# Shaping a nanobody against a STAS/SEC14 domain protein

The surface covered here is a stretch of helix, rich in leucine, alanine and methionine, with a loop and strand beside it. It belongs to a STAS/SEC14 domain-containing protein from Alphaproteobacteria, and the sequence may represent just one domain. The binder is a 113-residue nanobody.

Target: MKHAGFEIEIDRDRDILTLRYVGTLTFDVAQRALETCFSDPAVTASTLVLLDTTSAHVHEIDVSWLRRYQAYKDARGYPPQLTALVVSRYEGNQLLGQLWAAMRAMKTPESAGVFTDEQAAIDWLLERRVTPMSATMSA

Starting binder: QVQLVESGGGLVQPGRSLRLSCAASGYSGKILYMAWYRQAPGKQRELVASIVGESFTLYADSVKGRFTISRDNGKNTVYLQMNSLKPEDTAVYYCNVGAPSYWGQGTQVTVSS

The two are predicted to dock like this:
């Protein structure tokens, strides 16, 4: 389904939500994407998330933006979901993705992966669903 | 194949210091995210500190002001300087890189009198 600034697709067979940002990724766009995803009854805490920013302009995103984003999710009670983030190969975008993952790991360890290849991201999501995070952490 | 080797753990008295090192090999390119986790017996593994890029750092509240994460510029080596150690810092400390995560085998830190 196409929205202003993002596109959503749900693969019901694999339980994967694909969220693709397109154009300038502002806080308002991100907020609306979250609200749209979590209002869909097919989306639960166990839903795997493929998050694609490869066609987005992320120049507005910094540490302050990421802290605000996490605070918004917390205030709304949105559950953490296993999420694979696909970023462009540009080093600044990869660093920003790793910052997002590091901040997430402070609260929900092992819930995030950062990739420059979409198929690798999908493979990772599917592998992690078969091998639950708690079992991996206890090893 | 990525390998992470931790070193520098040991038995120390409360109030003393230790410096952990982790060398990563087999990783193609520059590692952009490096971190230290710890796991005490009967507890879940917790993030202690992370470094993104060359200098952006995050710390668990329990170690802020006592622990410092750093890395060698241009190398895939991360350090954890642990000052003013307390008995509750006793744990196996694990090096972690990337997302998706790669893990070392861990190094034991024991703080007891």
């Amino acid at each position: 389904m196409k929205h202003a600034g993002f596109e959503i697709e749900i693969d019901r067979d694999r339980d994967i939500l694909t969220l693709r940002y397109v154009g300038t990724l502002t806080f308002d766009v991100a907020q609306r994407a979250l609200e749209t995803c979590f209002s869909d009854p097919a989306v639960t805490a166990s839903t795997l998330v493929l998050l694609d920013t490869t066609s987005a302009h992320v120049h507005e995103i910094d540490v302050s933006w990421l802290r605000r984003y996490q605070a918004y999710k917390d205030a709304r009670g949105y559950p953490p979901q296993l999420t694979a983030l696909v970023v462009s190969r540009y080093e600044g975008n990869q660093l920003l993705g790793q910052l997002w993952a590091a901040m997430r790991a402070m609260k929900t360890p092992e819930s995030a992966g950062v990739f420059t290849d979409e198929q690798a991201a999908i493979d990772w999501l599917l592998e992690r669903r078969v091998t639950p995070m708690s079992a991996t952490m206890s090893a | 194949q990525v390998q992470l080797v931790e070193s520098g753990g040991g038995l120390v008295q409360p109030g003393r210091s230790l410096r952990l090192s982790c060398a990563a090999s087999g990783y193609s390119g520059k590692i952009l995210y490096m971190a230290w986790y710890r796991q005490a017996p009967g507890k879940q593994r917790e993030l202690v500190a992370s470094i993104v890029g060359e200098s952006f750092t995050l710390y668990a509240d329990s170690v802020k002001g006592r622990f410092t994460i750093s890395r060698d510029n241009g190398k895939n080596t991360v350090y954890l300087q642990m000052n003013s150690l307390k008995p509750e810092d006793t744990a196996v400390y694990y090096c972690n890189v990337g997302a998706p995560s790669y893990w070392g085998q861990g190094t034991q830190v024991t703080v007891s009198s």

None of these binders has been made or tested; all structures and binding effects are computed. Numbering is sequential along each chain, without an antibody scheme. Every swap is in the binder, and each round is compared with the parent sequence, the best design so far.

## Round 1: V52T

V52, in CDR2, rests against target Q98 and L99. The predicted interface is worse, and the swap is dropped. No reliable pose emerges. Threonine keeps valine's shape but trades a methyl for a hydroxyl, which probably suits the neighboring leucine poorly.

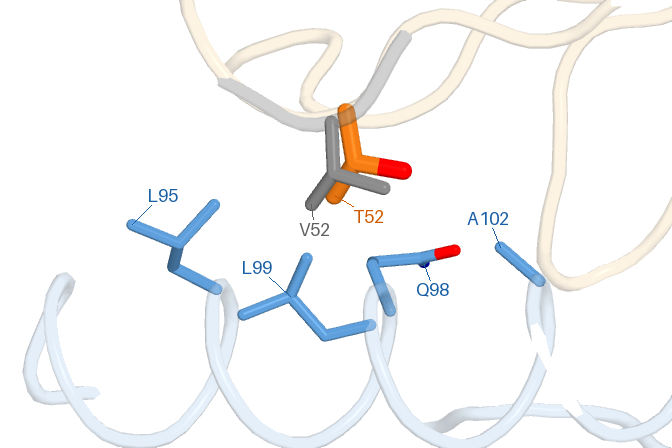
V52T beside target L95, Q98, L99 and A102, with the old side chain gray, the new one orange and the target blue. These views use one predicted model apiece and draw its polar contacts as dashes; only those that persist from model to model count as bonds in the text.

## Round 2: G98N

Binder G98, in CDR3, only grazes target Q98. The variant is predicted to bind more tightly and becomes the parent sequence. Asparagine lies against that glutamine, plausibly supplying contact where glycine has no side chain to offer.

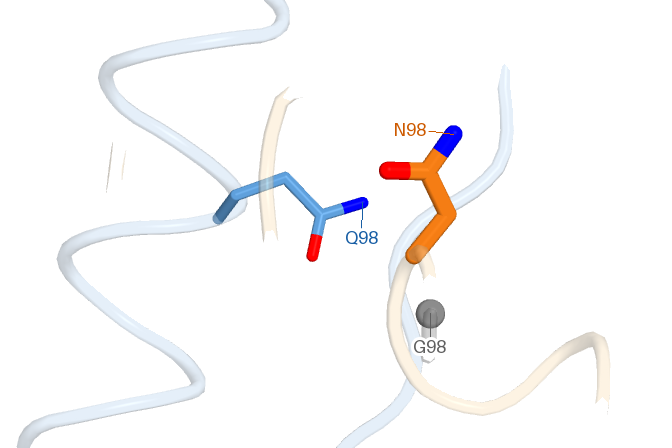
Binder swap G98N with target Q98.

## Round 3: Y33Q

Y33, in CDR1, touches target Q98 and A102. The swap is a large predicted gain and is carried forward. Glutamine keeps only the Q98 contact, so added contact cannot explain the result. Perhaps a slimmer, flexible side chain fits against the helix more easily than a ring.

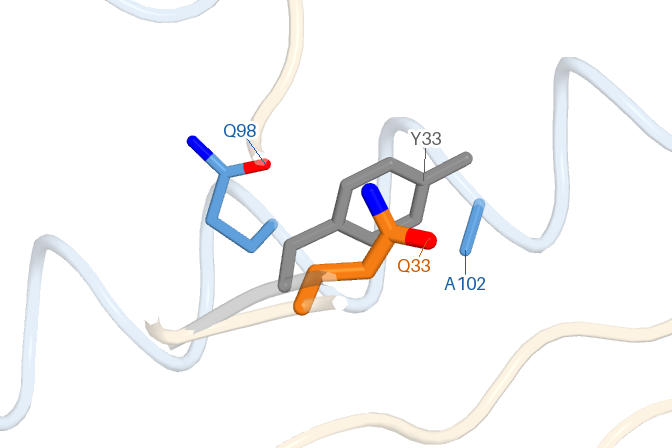
Y33Q with target Q98 and A102.

## Round 4: S50Y and N98H

Binder S50 brushes target A102, while binder N98 lies against target Q98. On this prediction, the pair makes binding much weaker and is discarded. The binder has no dependable placement. Either new ring could crowd the helix, but their effects cannot be separated.

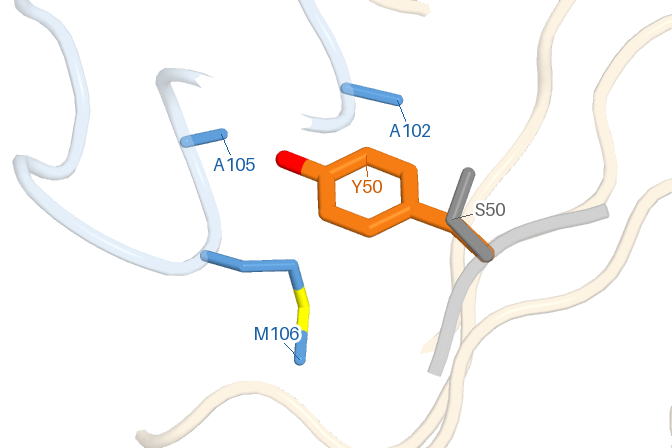
S50Y with target A102, A105 and M106.

## Round 5: S28T

S28, in CDR1, has no lasting contact with the target. The model suggests essentially unchanged binding, so serine stays. Threonine makes no steady contact either, which probably explains the indifference. Binder N98 loses its contact with target Q98 at no evident cost.

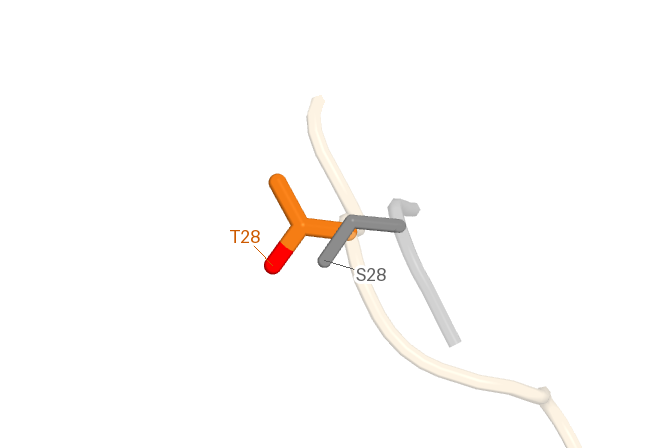
S28T, with no target residue near enough to draw.

## Round 6: V52K

In the current parent sequence, V52 touches target L99. The predicted interface is far worse, and valine stays. As with threonine, no trustworthy pose appears. A long, charged side chain is probably costly to bury against this greasy patch.

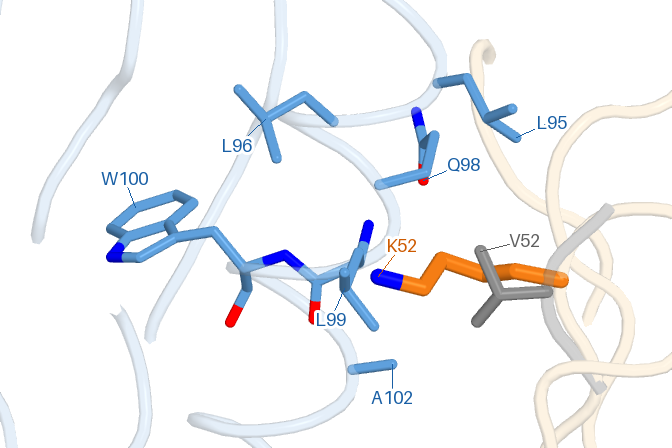
V52K laid onto the earlier design's pose, near target L95, Q98, L99 and A102.

## Round 7: Q33K and S50N

Binder Q33 contacts target Q98, and binder S50 skims target A102. The variant is predicted to bind less tightly and is set aside. Yet K33 retains the Q98 contact, N50 packs against A102 and hydrogen-bonds to its backbone, and binder L58 reaches target M106. These contacts do not explain the loss; stripping water from the new polar groups may cost more than they return.

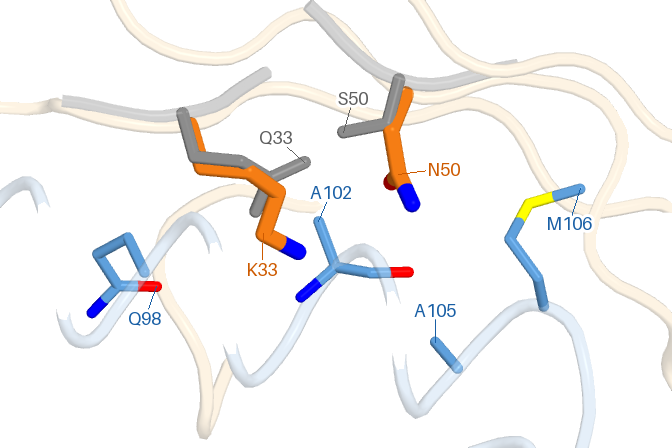
Q33K and S50N with target Q98, A102, A105 and M106.

## Round 8: L32K and V52H

L32, in CDR1, spans target E91, Q94, L95 and Q98, while binder V52 meets target L99. The pair is a large predicted loss and is rejected. No convincing pose forms. Both swaps put polar groups against leucines, a plausible cause, though neither is isolated here.

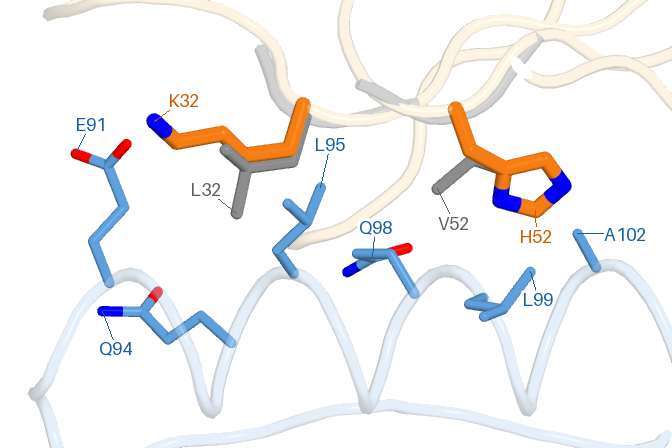
L32K and V52H laid onto the earlier design's pose, near target E91, Q94, L95, Q98 and L99.

## Round 9: Q33L and P100T

Binder Q33 touches target Q98; P100, in CDR3, nestles against target G113, F115 and W124. On this prediction, binding becomes much weaker, so neither swap is kept.

L33 reaches target Q98 and A102, but T100 finds no steady partner and the pose shifts. Binder A99 loses its backbone hydrogen bonds to target Q98 and V114, and binder W103 leaves target E110. Proline's rigid ring probably anchors the loop against the aromatics, although Q33L may share the blame.

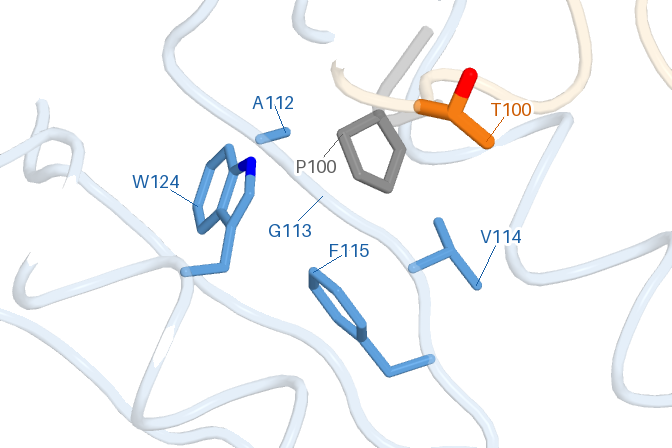
P100T with target G113, V114, F115 and W124.

## Round 10: F56Y

F56, in CDR2, lies against target V63 and L99. The modeled complex suggests about the same binding, and phenylalanine stays. Tyrosine preserves both contacts and adds a hydrogen bond to target R67. That bond may merely replace bonds to water.

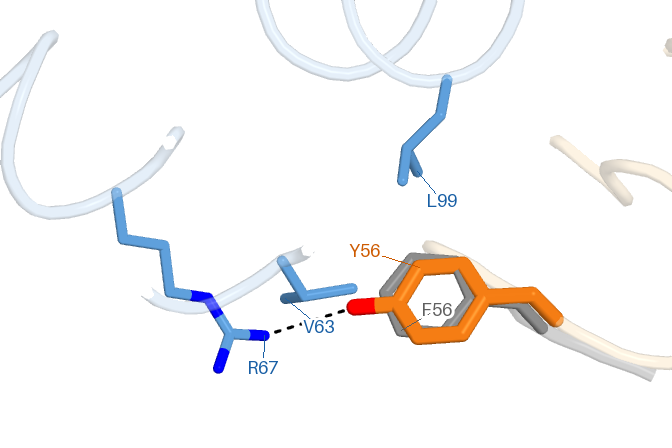
F56Y with target V63, R67 and L99.

## Round 11: L32I and Y59G

Binder L32 covers target E91, Q94, L95 and Q98; Y59, in CDR2, only brushes target M106. The predicted interface is far worse, and both swaps are dropped.

I32 loses E91, and binder K30 loses its packing and salt bridge with that same glutamate. G59 still grazes M106. Isoleucine's different branching may displace CDR1, or removing tyrosine may loosen the nanobody's own structure.

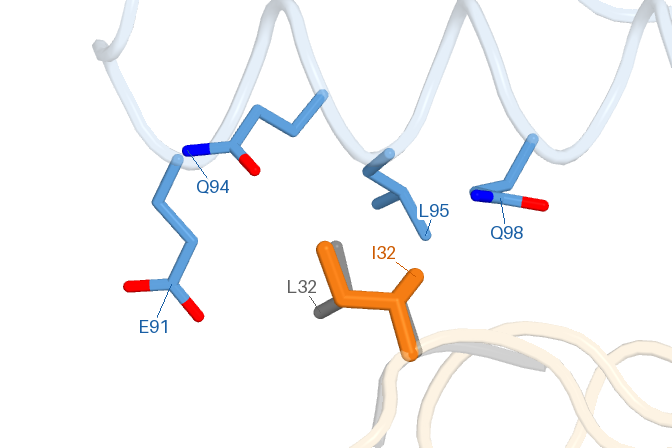
L32I with target E91, Q94, L95 and Q98.

## Round 12: A99N and S101Q

In CDR3, the backbone of A99 hydrogen-bonds to target Q98 and to the backbone of target V114. Binder S101 has no steady contact. This variant is predicted to bind more tightly and becomes the parent sequence.

N99 keeps the Q98 bond and exchanges the V114 bond for one to target A112's backbone. Q101 still lacks a steady partner. Framework R45 gains a salt bridge to target E110, while binder W103 leaves E110 and binder N98 leaves target Q98. The new polar pairings may account for the gain, but neither swap can take sole credit.

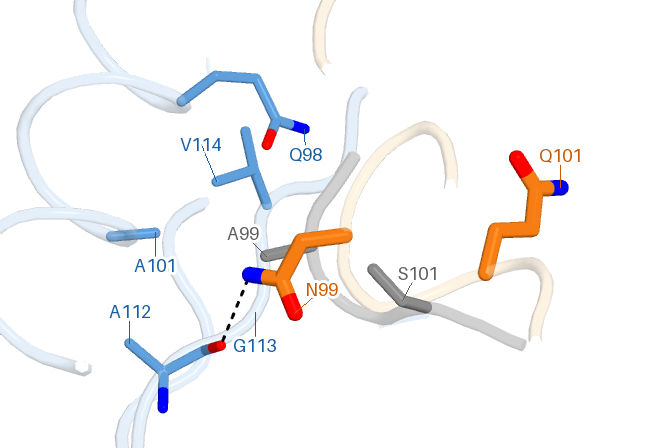
A99N and S101Q with target Q98, A112, G113 and V114.

## Round 13: L58M

L58, in CDR2, sits against target A102 and M103. The swap is predicted to be roughly neutral and is not kept. Methionine also reaches target M106, but binder V52 loses target L95, so the changes may cancel.

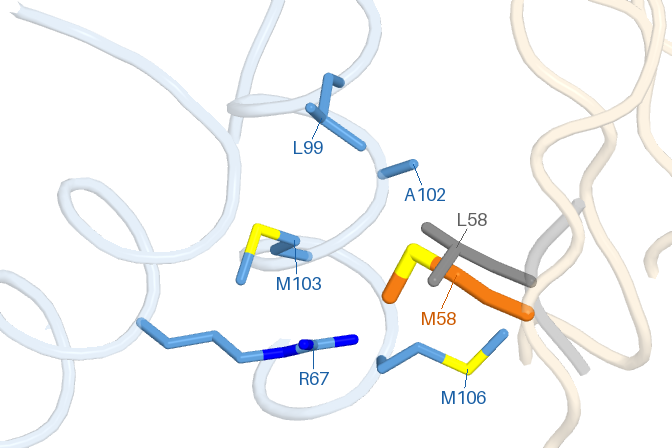
L58M with target A102, M103 and M106.

## Round 14: L58I

The starting point is again binder L58 against target A102 and M103. On this prediction, binding is little different, and leucine stays. Isoleucine trades A102 for target M106, and binder V52 again leaves target L95. This patch seems to accept several nonpolar shapes.

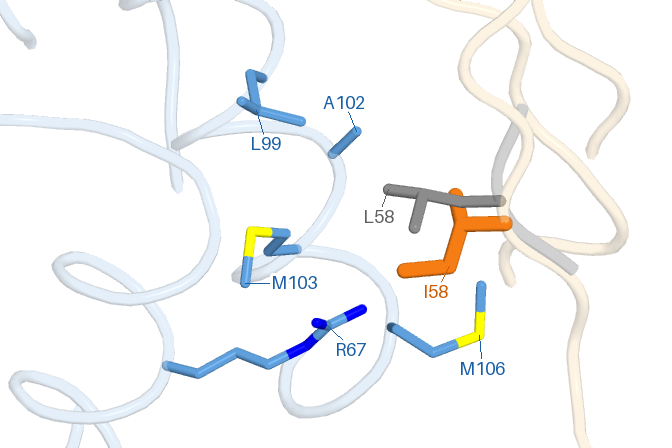
L58I with target A102, M103 and M106.

## Round 15: N99L

Binder N99 hydrogen-bonds through its backbone to target Q98, and also bonds to target A112's backbone. The model suggests similar binding, so asparagine remains.

Leucine keeps the Q98 bond, touches target A101 and restores the backbone bond to target V114. Binder L32 gains contact with target Q98 as binder V52 loses it. The A112 bond therefore appears replaceable.

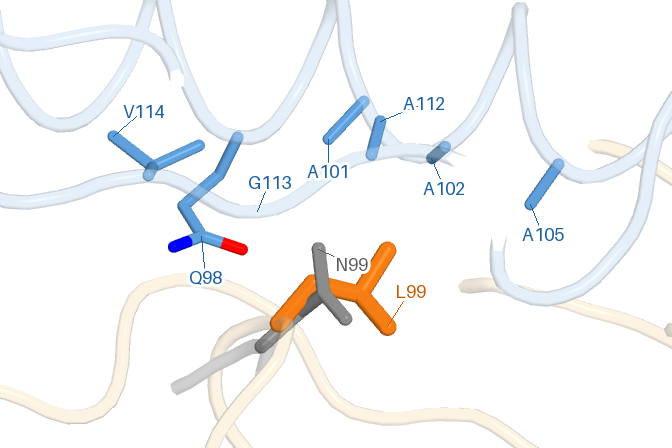
Binder swap N99L with target Q98, A101, A112 and V114.

## Round 16: G53I

G53, in CDR2, makes only a glancing contact with target L95. The predicted interface is worse, and glycine stays. Isoleucine does pack against L95, so the contacts leave the loss unexplained. The loop may need a backbone shape that glycine adopts more readily.

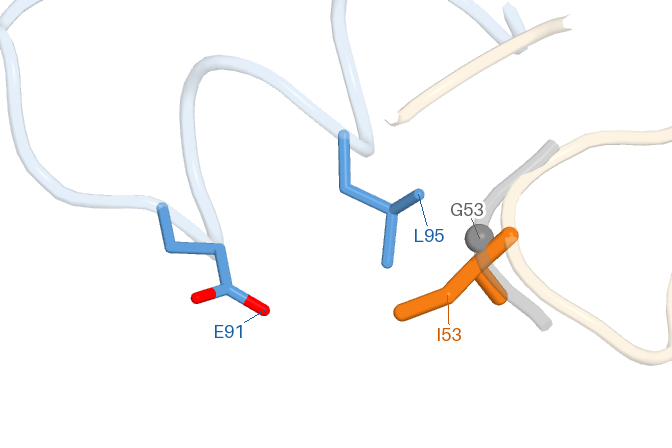
G53I with target E91 and L95.

## The resulting design

The best design comes from round 12 and carries Y33Q, G98N, A99N and S101Q. Its interface is modeled with confidence, and its predicted binding is far better than the starting binder's.

Final binder: QVQLVESGGGLVQPGRSLRLSCAASGYSGKILQMAWYRQAPGKQRELVASIVGESFTLYADSVKGRFTISRDNGKNTVYLQMNSLKPEDTAVYYCNVNNPQYWGQGTQVTVSS

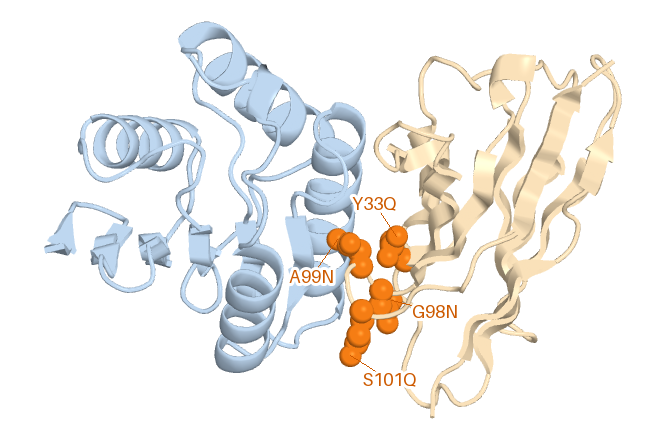
The final complex, with the target pale blue, the binder pale orange and the changed side chains as orange spheres.

## What this target wants

The predictions favor nonpolar side chains along the helix. Binder L32 and V52 cover target L95, while V52 and F56 meet target L99. Binder L47 and L58 cover the stretch from target A102 to M106. Position 56 accepts phenylalanine or tyrosine, and 58 accepts leucine, methionine or isoleucine.

Beside target Q98, they favor glutamine over tyrosine at binder 33, and asparagine over glycine at binder 98, although the latter's contact does not persist. In CDR3, position 99 offers a backbone hydrogen bond with either asparagine or leucine, and P100 sits against target F115 and W124. Salt bridges flank the site, from binder K30 to target E91 and from binder R45 to target E110.

The predictions argue against polar or charged residues at binder 52 and against isoleucine at 53. Replacing L32, S50, Y59 or P100 also looks risky, though that evidence comes only from paired swaps. An extra contact or hydrogen bond is not enough, by itself, to improve predicted binding.